# Editing a minibinder against Xenopus laevis caspase-3

Target, caspase-3: SCSEPREEIQRIPVEADFLYAYSTVPGYCSWRDKMDGSWFIQSLCKMIKLYGSHLELIQILTCVNHMVALDFETFHAKKQIPCVVSMLTKSFYFFK

Starting binder: SLERQRKFYEAALKQQERENKRIKEEGEEDEPVSPIPRQVQTIRRLPNGSFIFKDSDGVETEVQ

The two are predicted to dock like this:
């Protein structure tokens, strides 16, 4: 093994350790129900409540993508797909 | 501990409540489904190991 330890200044990119959970892809609007609100937010609330005790954040956000994409539609057949952009360097668990 | 889950859930609910109030104040929508601007929820891990949750309205909640 190397006998000389190297001192390294611990640097991470400025963009690291962020995650963005977008309600839809760029250039597209999101949808809301008059009574139940934003499709994205209601789905996020539901998935956190149901799965926050045992799924990792990315898994939960994937469930949100699934719910929004499959369970919602306007009467004009408009659809929505959320988009997760993750620069996290470690998994995130709601339950620690 | 369920505190992290609870804080995130409550912040999301509060965002939805604010959005509903804002839409009502801008005028009633008769449409059962209507378009809204793209939303973003941000999670940032801080150097000290805590997290910041930021909703589309810019409201931040710190989570341990």
């Amino acid at each position: 093994s190397c006998s000389e330890p190297r001192e390294e200044i611990q640097r991470i990119p400025v963009e690291a350790d962020f995650l963005y959970a977008y309600s839809t892809v760029p250039g597209y609007c999101s949808w809301r129900d008059k009574m139940d609100g934003s499709w994205f937010i209601q789905s996020l609330c539901k998935m956190i409540k149901l799965y926050g005790s045992h799924l990792e954040l990315i898994q939960i956000l994937t469930c949100v993508n699934h719910m929004v994409a499959l369970d919602f539609e306007t009467f004009h057949a408009k659809k929505q797909i959320p988009c997760v952009v993750s620069m996290l360097t470690k998994s995130f668990y709601f339950f620690k | 501990s369920l505190e992290r889950q609870r804080k995130f859930y409550e912040a999301a609910l509060k965002q939805q409540e604010r959005e509903n109030k804002r839409i009502k104040e801008e005028g009633e929508e008769d449409e059962p489904v209507s378009p809204i601007p793209r939303q973003v929820q941000t999670i940032r891990r801080l150097p000290n190991g805590s997290f910041i949750f930021k909703d589309s309205d810019g409201v931040e909640t710190e989570v341990q």

All structures and binding outcomes here were predicted by computer rather than measured.

## Step 1: Gln5→Ile, Leu13→Lys, Glu29→Asp, Gln41→Ile

Together, these edits were predicted to improve binding slightly, and they were carried forward. In the binder's helix, Ile5 gave up glutamine's hydrogen bonds to the backbone of target Ile48 and Lys49 but reached target Phe94, a plausible partner for a nonpolar side chain. Lys13 still touched target Cys45, while loop residue Asp29 lost a backbone hydrogen bond to target Lys34. In the second strand, binder Ile41 stayed paired with target Ala21 but lost contact with target Phe40 and Leu44. No single edit could be credited.

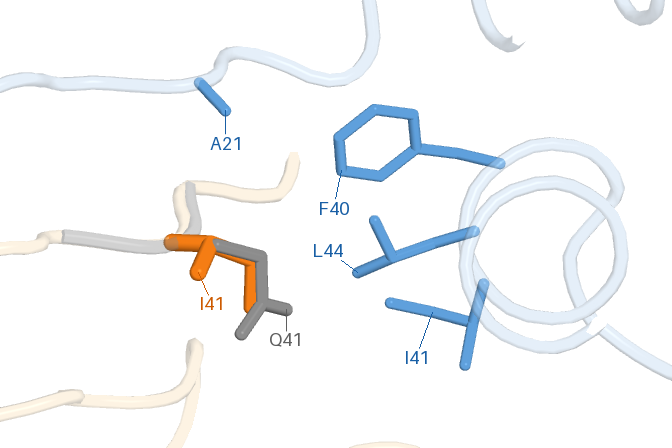
Gln41→Ile beside target Ala21, Phe40, Ile41 and Leu44, with the old side chain gray, the new one orange and target residues blue. Each close-up shows one of several predicted models, with close polar atoms joined by dashes; the text follows the consensus of the predictions, so the two can differ.

## Step 2: Ser1→Leu, Gln16→Ser, Pro35→Tyr, Thr42→Phe

This set was predicted to impair binding and was dropped. Leu1 lost the backbone hydrogen bonds tying the binder's N-terminus to target Phe94 and Phe95, and helix residue Ser16 lost one to target Asp36. In the strands, Tyr35 kept proline's partners, target Cys29 and Trp31, while Phe42 added target Phe18. The larger rings apparently could not offset the losses, or themselves fitted poorly.

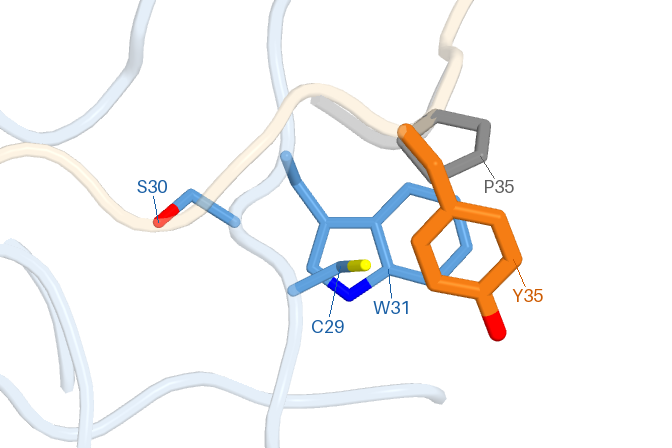
Pro35→Tyr beside target Cys29, Ser30 and Trp31.

## Step 3: Gln16→Ser

Alone, Gln16→Ser left predicted binding about the same and was not kept. The shorter side chain lost the hydrogen bond to target Asp36's backbone and only grazed target Ile41. That bond therefore seemed dispensable, pointing to the other edits as the likelier cause of step 2's decline.

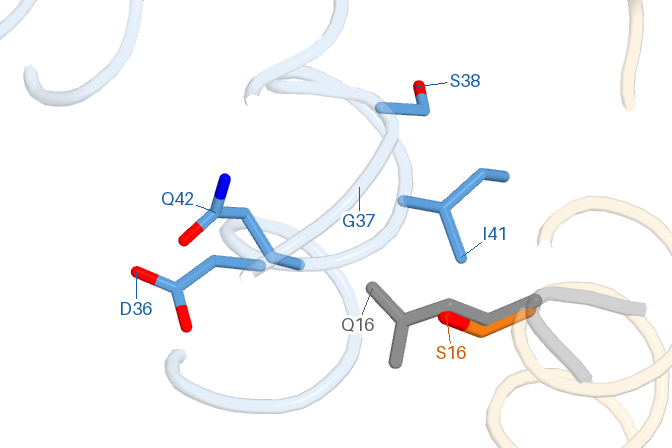
Gln16→Ser beside target Asp36, Ile41 and Gln42.

## Step 4: Phe8→Leu, Gln16→Phe, Arg44→Lys, Phe51→Val

Impaired binding was predicted for this combination, which was discarded. Leu8 in the helix and Val51 in the third strand both still touched target Phe92, but may have covered that aromatic patch less fully. Phe16 lay against target Asp36 and Gly37 without hydrogen bonding. Lys44 gained a bond to target Ala16's backbone, while neighboring binder Arg45 lost its salt bridge to target Asp17.

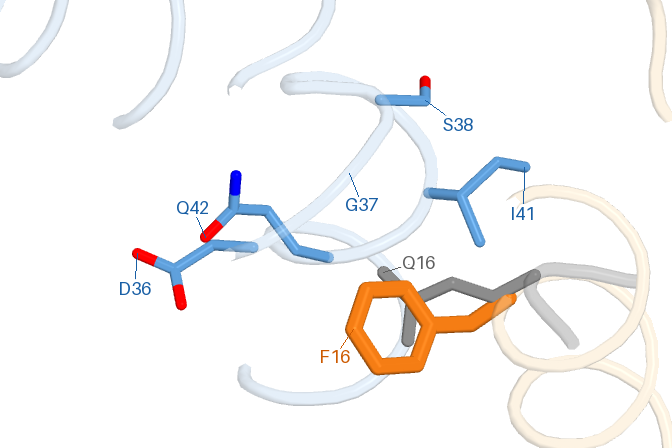
Gln16→Phe beside target Asp36, Gly37 and Ile41.

## Step 5: Gln16→Asn, Glu28→Leu, Pro32→Asp, Ile41→Tyr

Predicted binding held level, so the best design so far stood. Binder Tyr41 reached target Phe40 and Ile41, and Asn16 bonded to the backbone of target Asp36 and Ser38, without net benefit. In the loop, Leu28 found no lasting partner, and Asp32 preserved the backbone pairing with target Lys34.

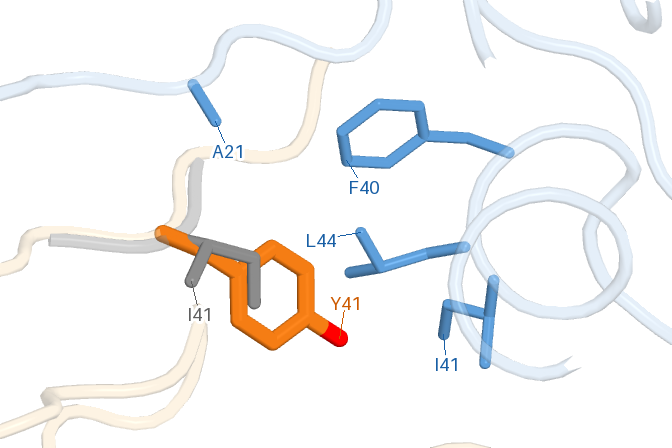
Ile41→Tyr beside target Ala21, Phe40, Ile41 and Leu44.

## Step 6: Arg4→Lys

Arg4→Lys made little difference to predicted binding and was set aside. Near the start of the helix, lysine lost target Phe92 but retained the contact with target Phe94 and the hydrogen bonds to the backbone of target Tyr93 and Lys96. Either long, positively charged donor appeared to serve.

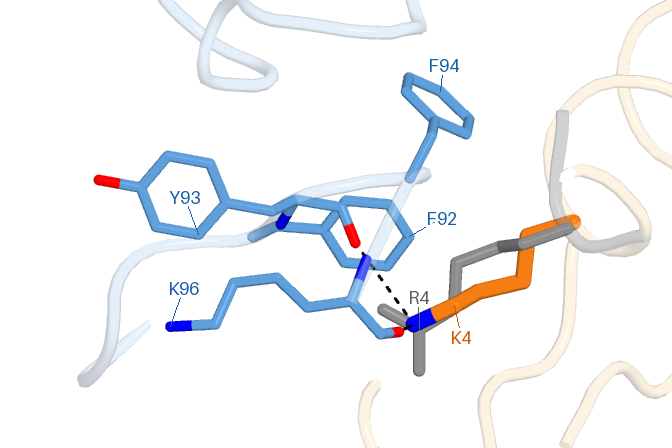
Arg4→Lys beside target Phe92, Tyr93, Phe94 and Lys96.

## Step 7: Arg38→Gln, Lys54→Arg

The pair was predicted to be neutral and was not adopted. Loop residue Gln38 held on to target Tyr22 and Thr24, including the hydrogen bond to Thr24's backbone, but no longer reached target Val25 or Pro26, suggesting those contacts mattered little. Position 54, in the third strand, had no consistent target contact either way.

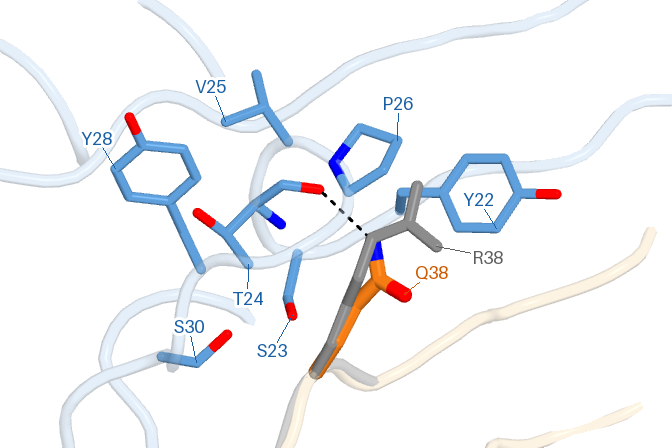
Arg38→Gln beside target Tyr22, Thr24, Val25 and Pro26.

## Step 8: Arg4→Leu, Ile41→Val

These two edits were predicted to impair binding and were rejected. Leu4 still touched target Phe94, but its side chain could not donate hydrogen bonds to target Tyr93 and Lys96. Binder Val41 stayed paired with target Ala21, while binder Arg45 lost its salt bridge. Since lysine had been tolerated at position 4, the missing donor was a plausible cause, though valine could not be ruled out.

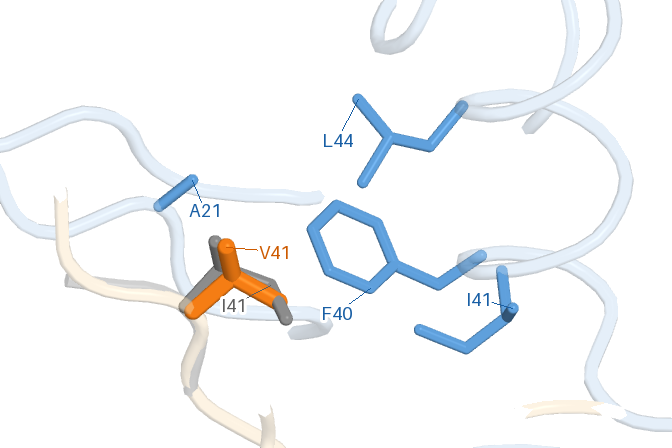
Ile41→Val beside target Ala21, Phe40, Ile41 and Leu44.

## Step 9: Glu19→Tyr, Asp29→Glu, Thr42→Ile, Arg44→Glu

The prediction was for impaired binding, and none of the four was retained. Helix residue Tyr19 replaced a salt bridge to target Arg32 with packing, although binder Glu29 formed its own bridge there. Ile42 and Glu44 kept their respective partners, target Tyr20 and Phe18. The contacts did not clearly explain the decline.

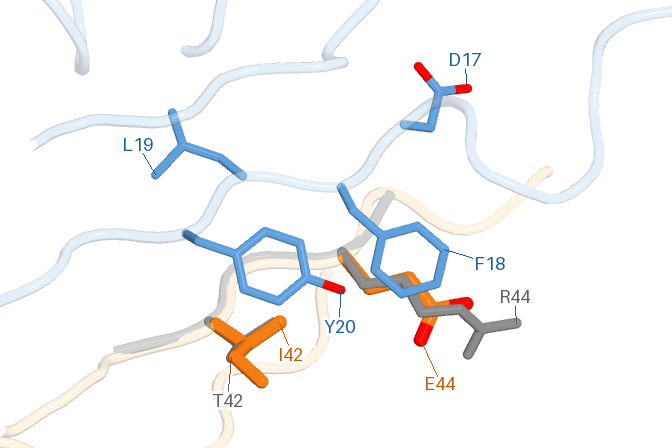
Thr42→Ile and Arg44→Glu beside target Asp17, Phe18, Leu19 and Tyr20.

## Step 10: Glu19→Asp, Asp29→His

Modelled binding hardly moved, and the edits were left behind. The shorter Asp19 traded the salt bridge to target Arg32 for a backbone hydrogen bond, and His29 made no stable contact. A new salt bridge between binder Glu28 and target Lys34 may have compensated.

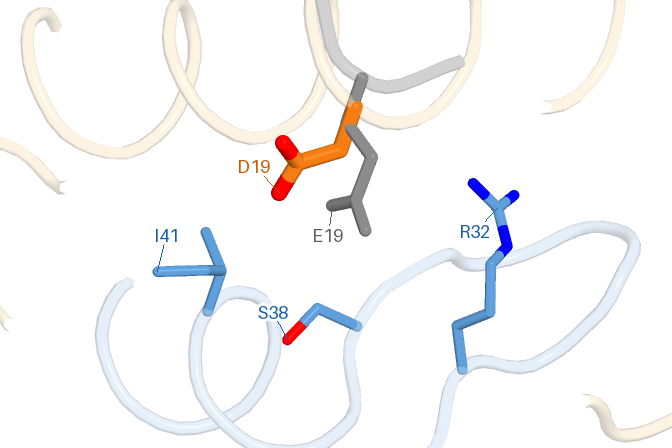
Glu19→Asp beside target Arg32, Ser38 and Ile41.

## Step 11: Ile23→Ala

Ile23→Ala was predicted to improve binding and became part of the best design so far. Late in the helix, isoleucine had rested against target Arg32, which alanine only brushed. Binder Gln16 also lost contact with target Ile41. These losses did not explain the gain, but a small, helix-favoring residue may have steadied the helix or left the arginine more room.

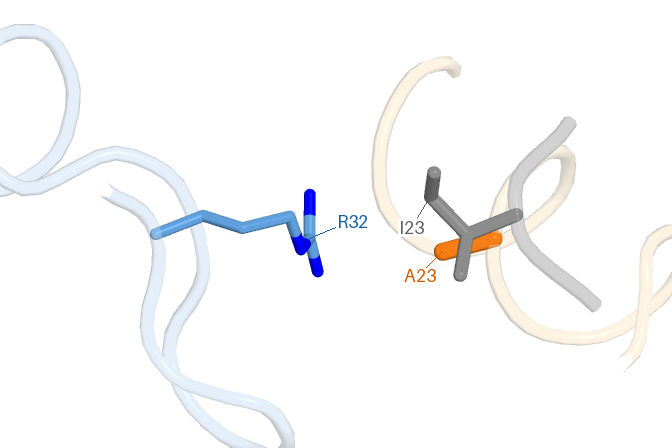
Ile23→Ala beside target Arg32.

## Step 12: Ile5→Gln, Ile41→Phe

Compared with the design carrying Ala23, predicted binding was essentially unchanged, and neither edit was kept. Gln5 recovered a hydrogen bond to target Ile48's backbone while still touching target Phe94. Binder Phe41 swapped target Phe40, which isoleucine now reached, for target Leu44. The exchanges appeared to balance.

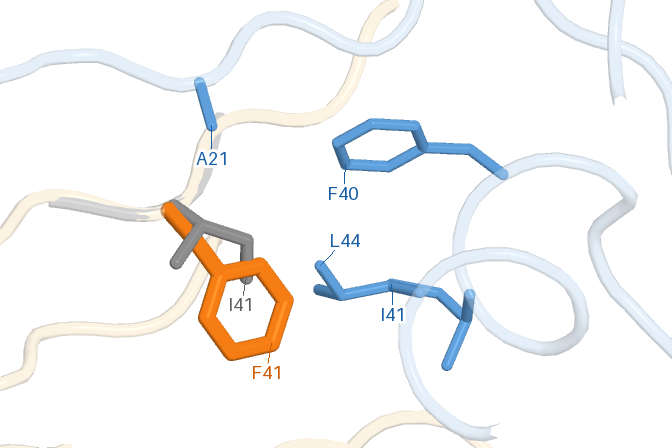
Ile41→Phe beside target Ala21, Phe40, Ile41 and Leu44.

## Step 13: Asn20→Glu, Asp29→Gln

No real change in binding was predicted, so the pair was dropped. Helix residue Glu20 lost asparagine's hydrogen bond to target Arg32 and sat near the like-charged target Asp36. Gln29 regained a backbone bond to target Lys34, perhaps helping to offset that cost.

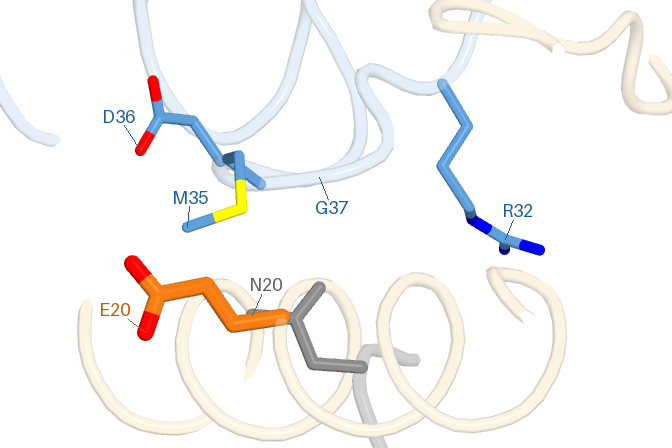
Asn20→Glu beside target Arg32, Met35, Asp36 and Gly37.

## Step 14: Ala12→Leu, Gln15→Phe

These helix edits were predicted to improve binding, and both were carried forward. Ala12 had scarcely reached the target, whereas Leu12 nestled against target Leu44 and Cys45. Phe15 replaced a polar amide with an aromatic ring against target Ile41. Fuller burial of this nonpolar face of the target's helix probably helped, though neither edit was tested alone.

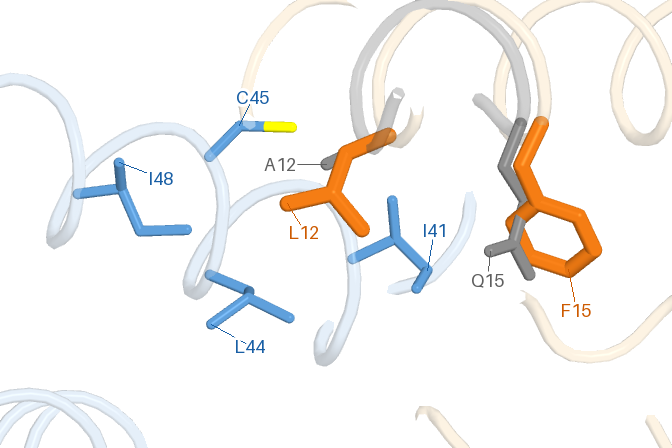
Ala12→Leu and Gln15→Phe beside target Ile41, Leu44, Cys45 and Ile48.

## Step 15: Lys13→Asn, Asn20→Tyr, Gln39→Met, Phe51→Ile

Predicted binding roughly matched that of the best design so far, which remained in place. Loop residue Met39 kept its backbone bonds to target Ser23 and exchanged a hydrogen bond to target Ser38 for contact with target Phe40 and Ile41. Tyr20 lost the bond to target Arg32, Asn13 only skimmed target Cys45, and Ile51 still met target Phe92. Gains and losses may have cancelled.

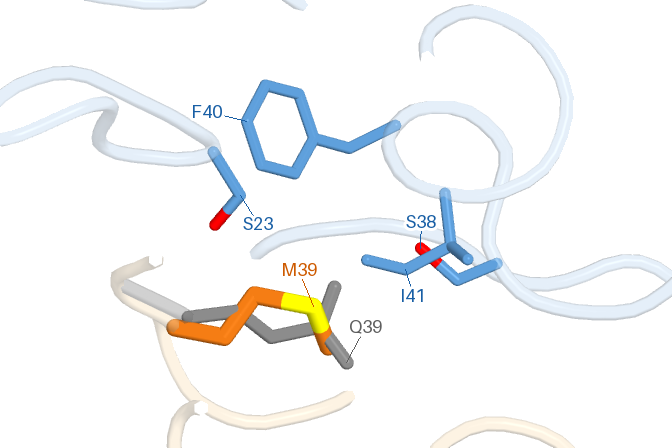
Gln39→Met beside target Ser23, Ser38, Phe40 and Ile41.

## The final design and what the predictions favored

The best design overall combined the edits of steps 1, 11 and 14 and was predicted to bind far better than the start, with a confidently modelled interface.

Final binder: SLERIRKFYEALKKFQERENKRAKEEGEDDEPVSPIPRQVITIRRLPNGSFIFKDSDGVETEVQ

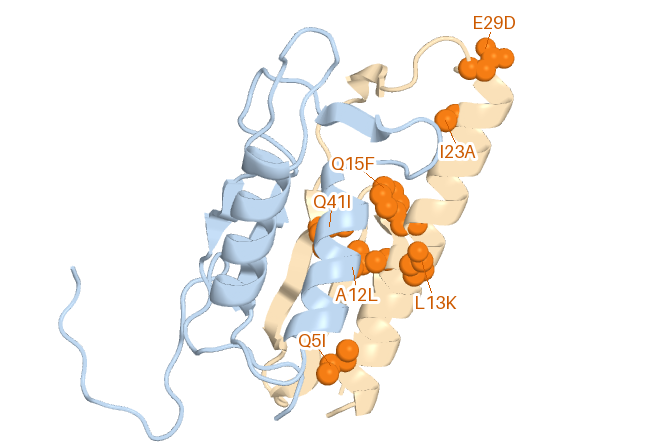
The final complex, with the target pale blue, the binder pale orange and side chains that differ from the start as orange spheres.

The predictions favored a binder helix presenting hydrophobic side chains at positions 8, 12 and 15 to target Ile41, Leu44, Cys45, Ile48 and Phe94. They also favored a long hydrogen-bond donor, arginine or lysine, at binder position 4, and alanine over isoleucine at 23. Binder residues 32, 34, 36, 39, 41, 43 and 45 paired with the target through their backbones, which may explain the latitude for side chains at 32, 39 and 41. Alongside, the binder's nonpolar Val33, Pro35 and Val40 covered the target's aromatic Trp31, Trp39, Tyr20 and Tyr22.

The predictions disfavored combinations that removed the donor at binder position 4, shrank both Phe8 and Phe51, loosened the N-terminus, or replaced Thr42 or Arg44, although none of these changes was isolated.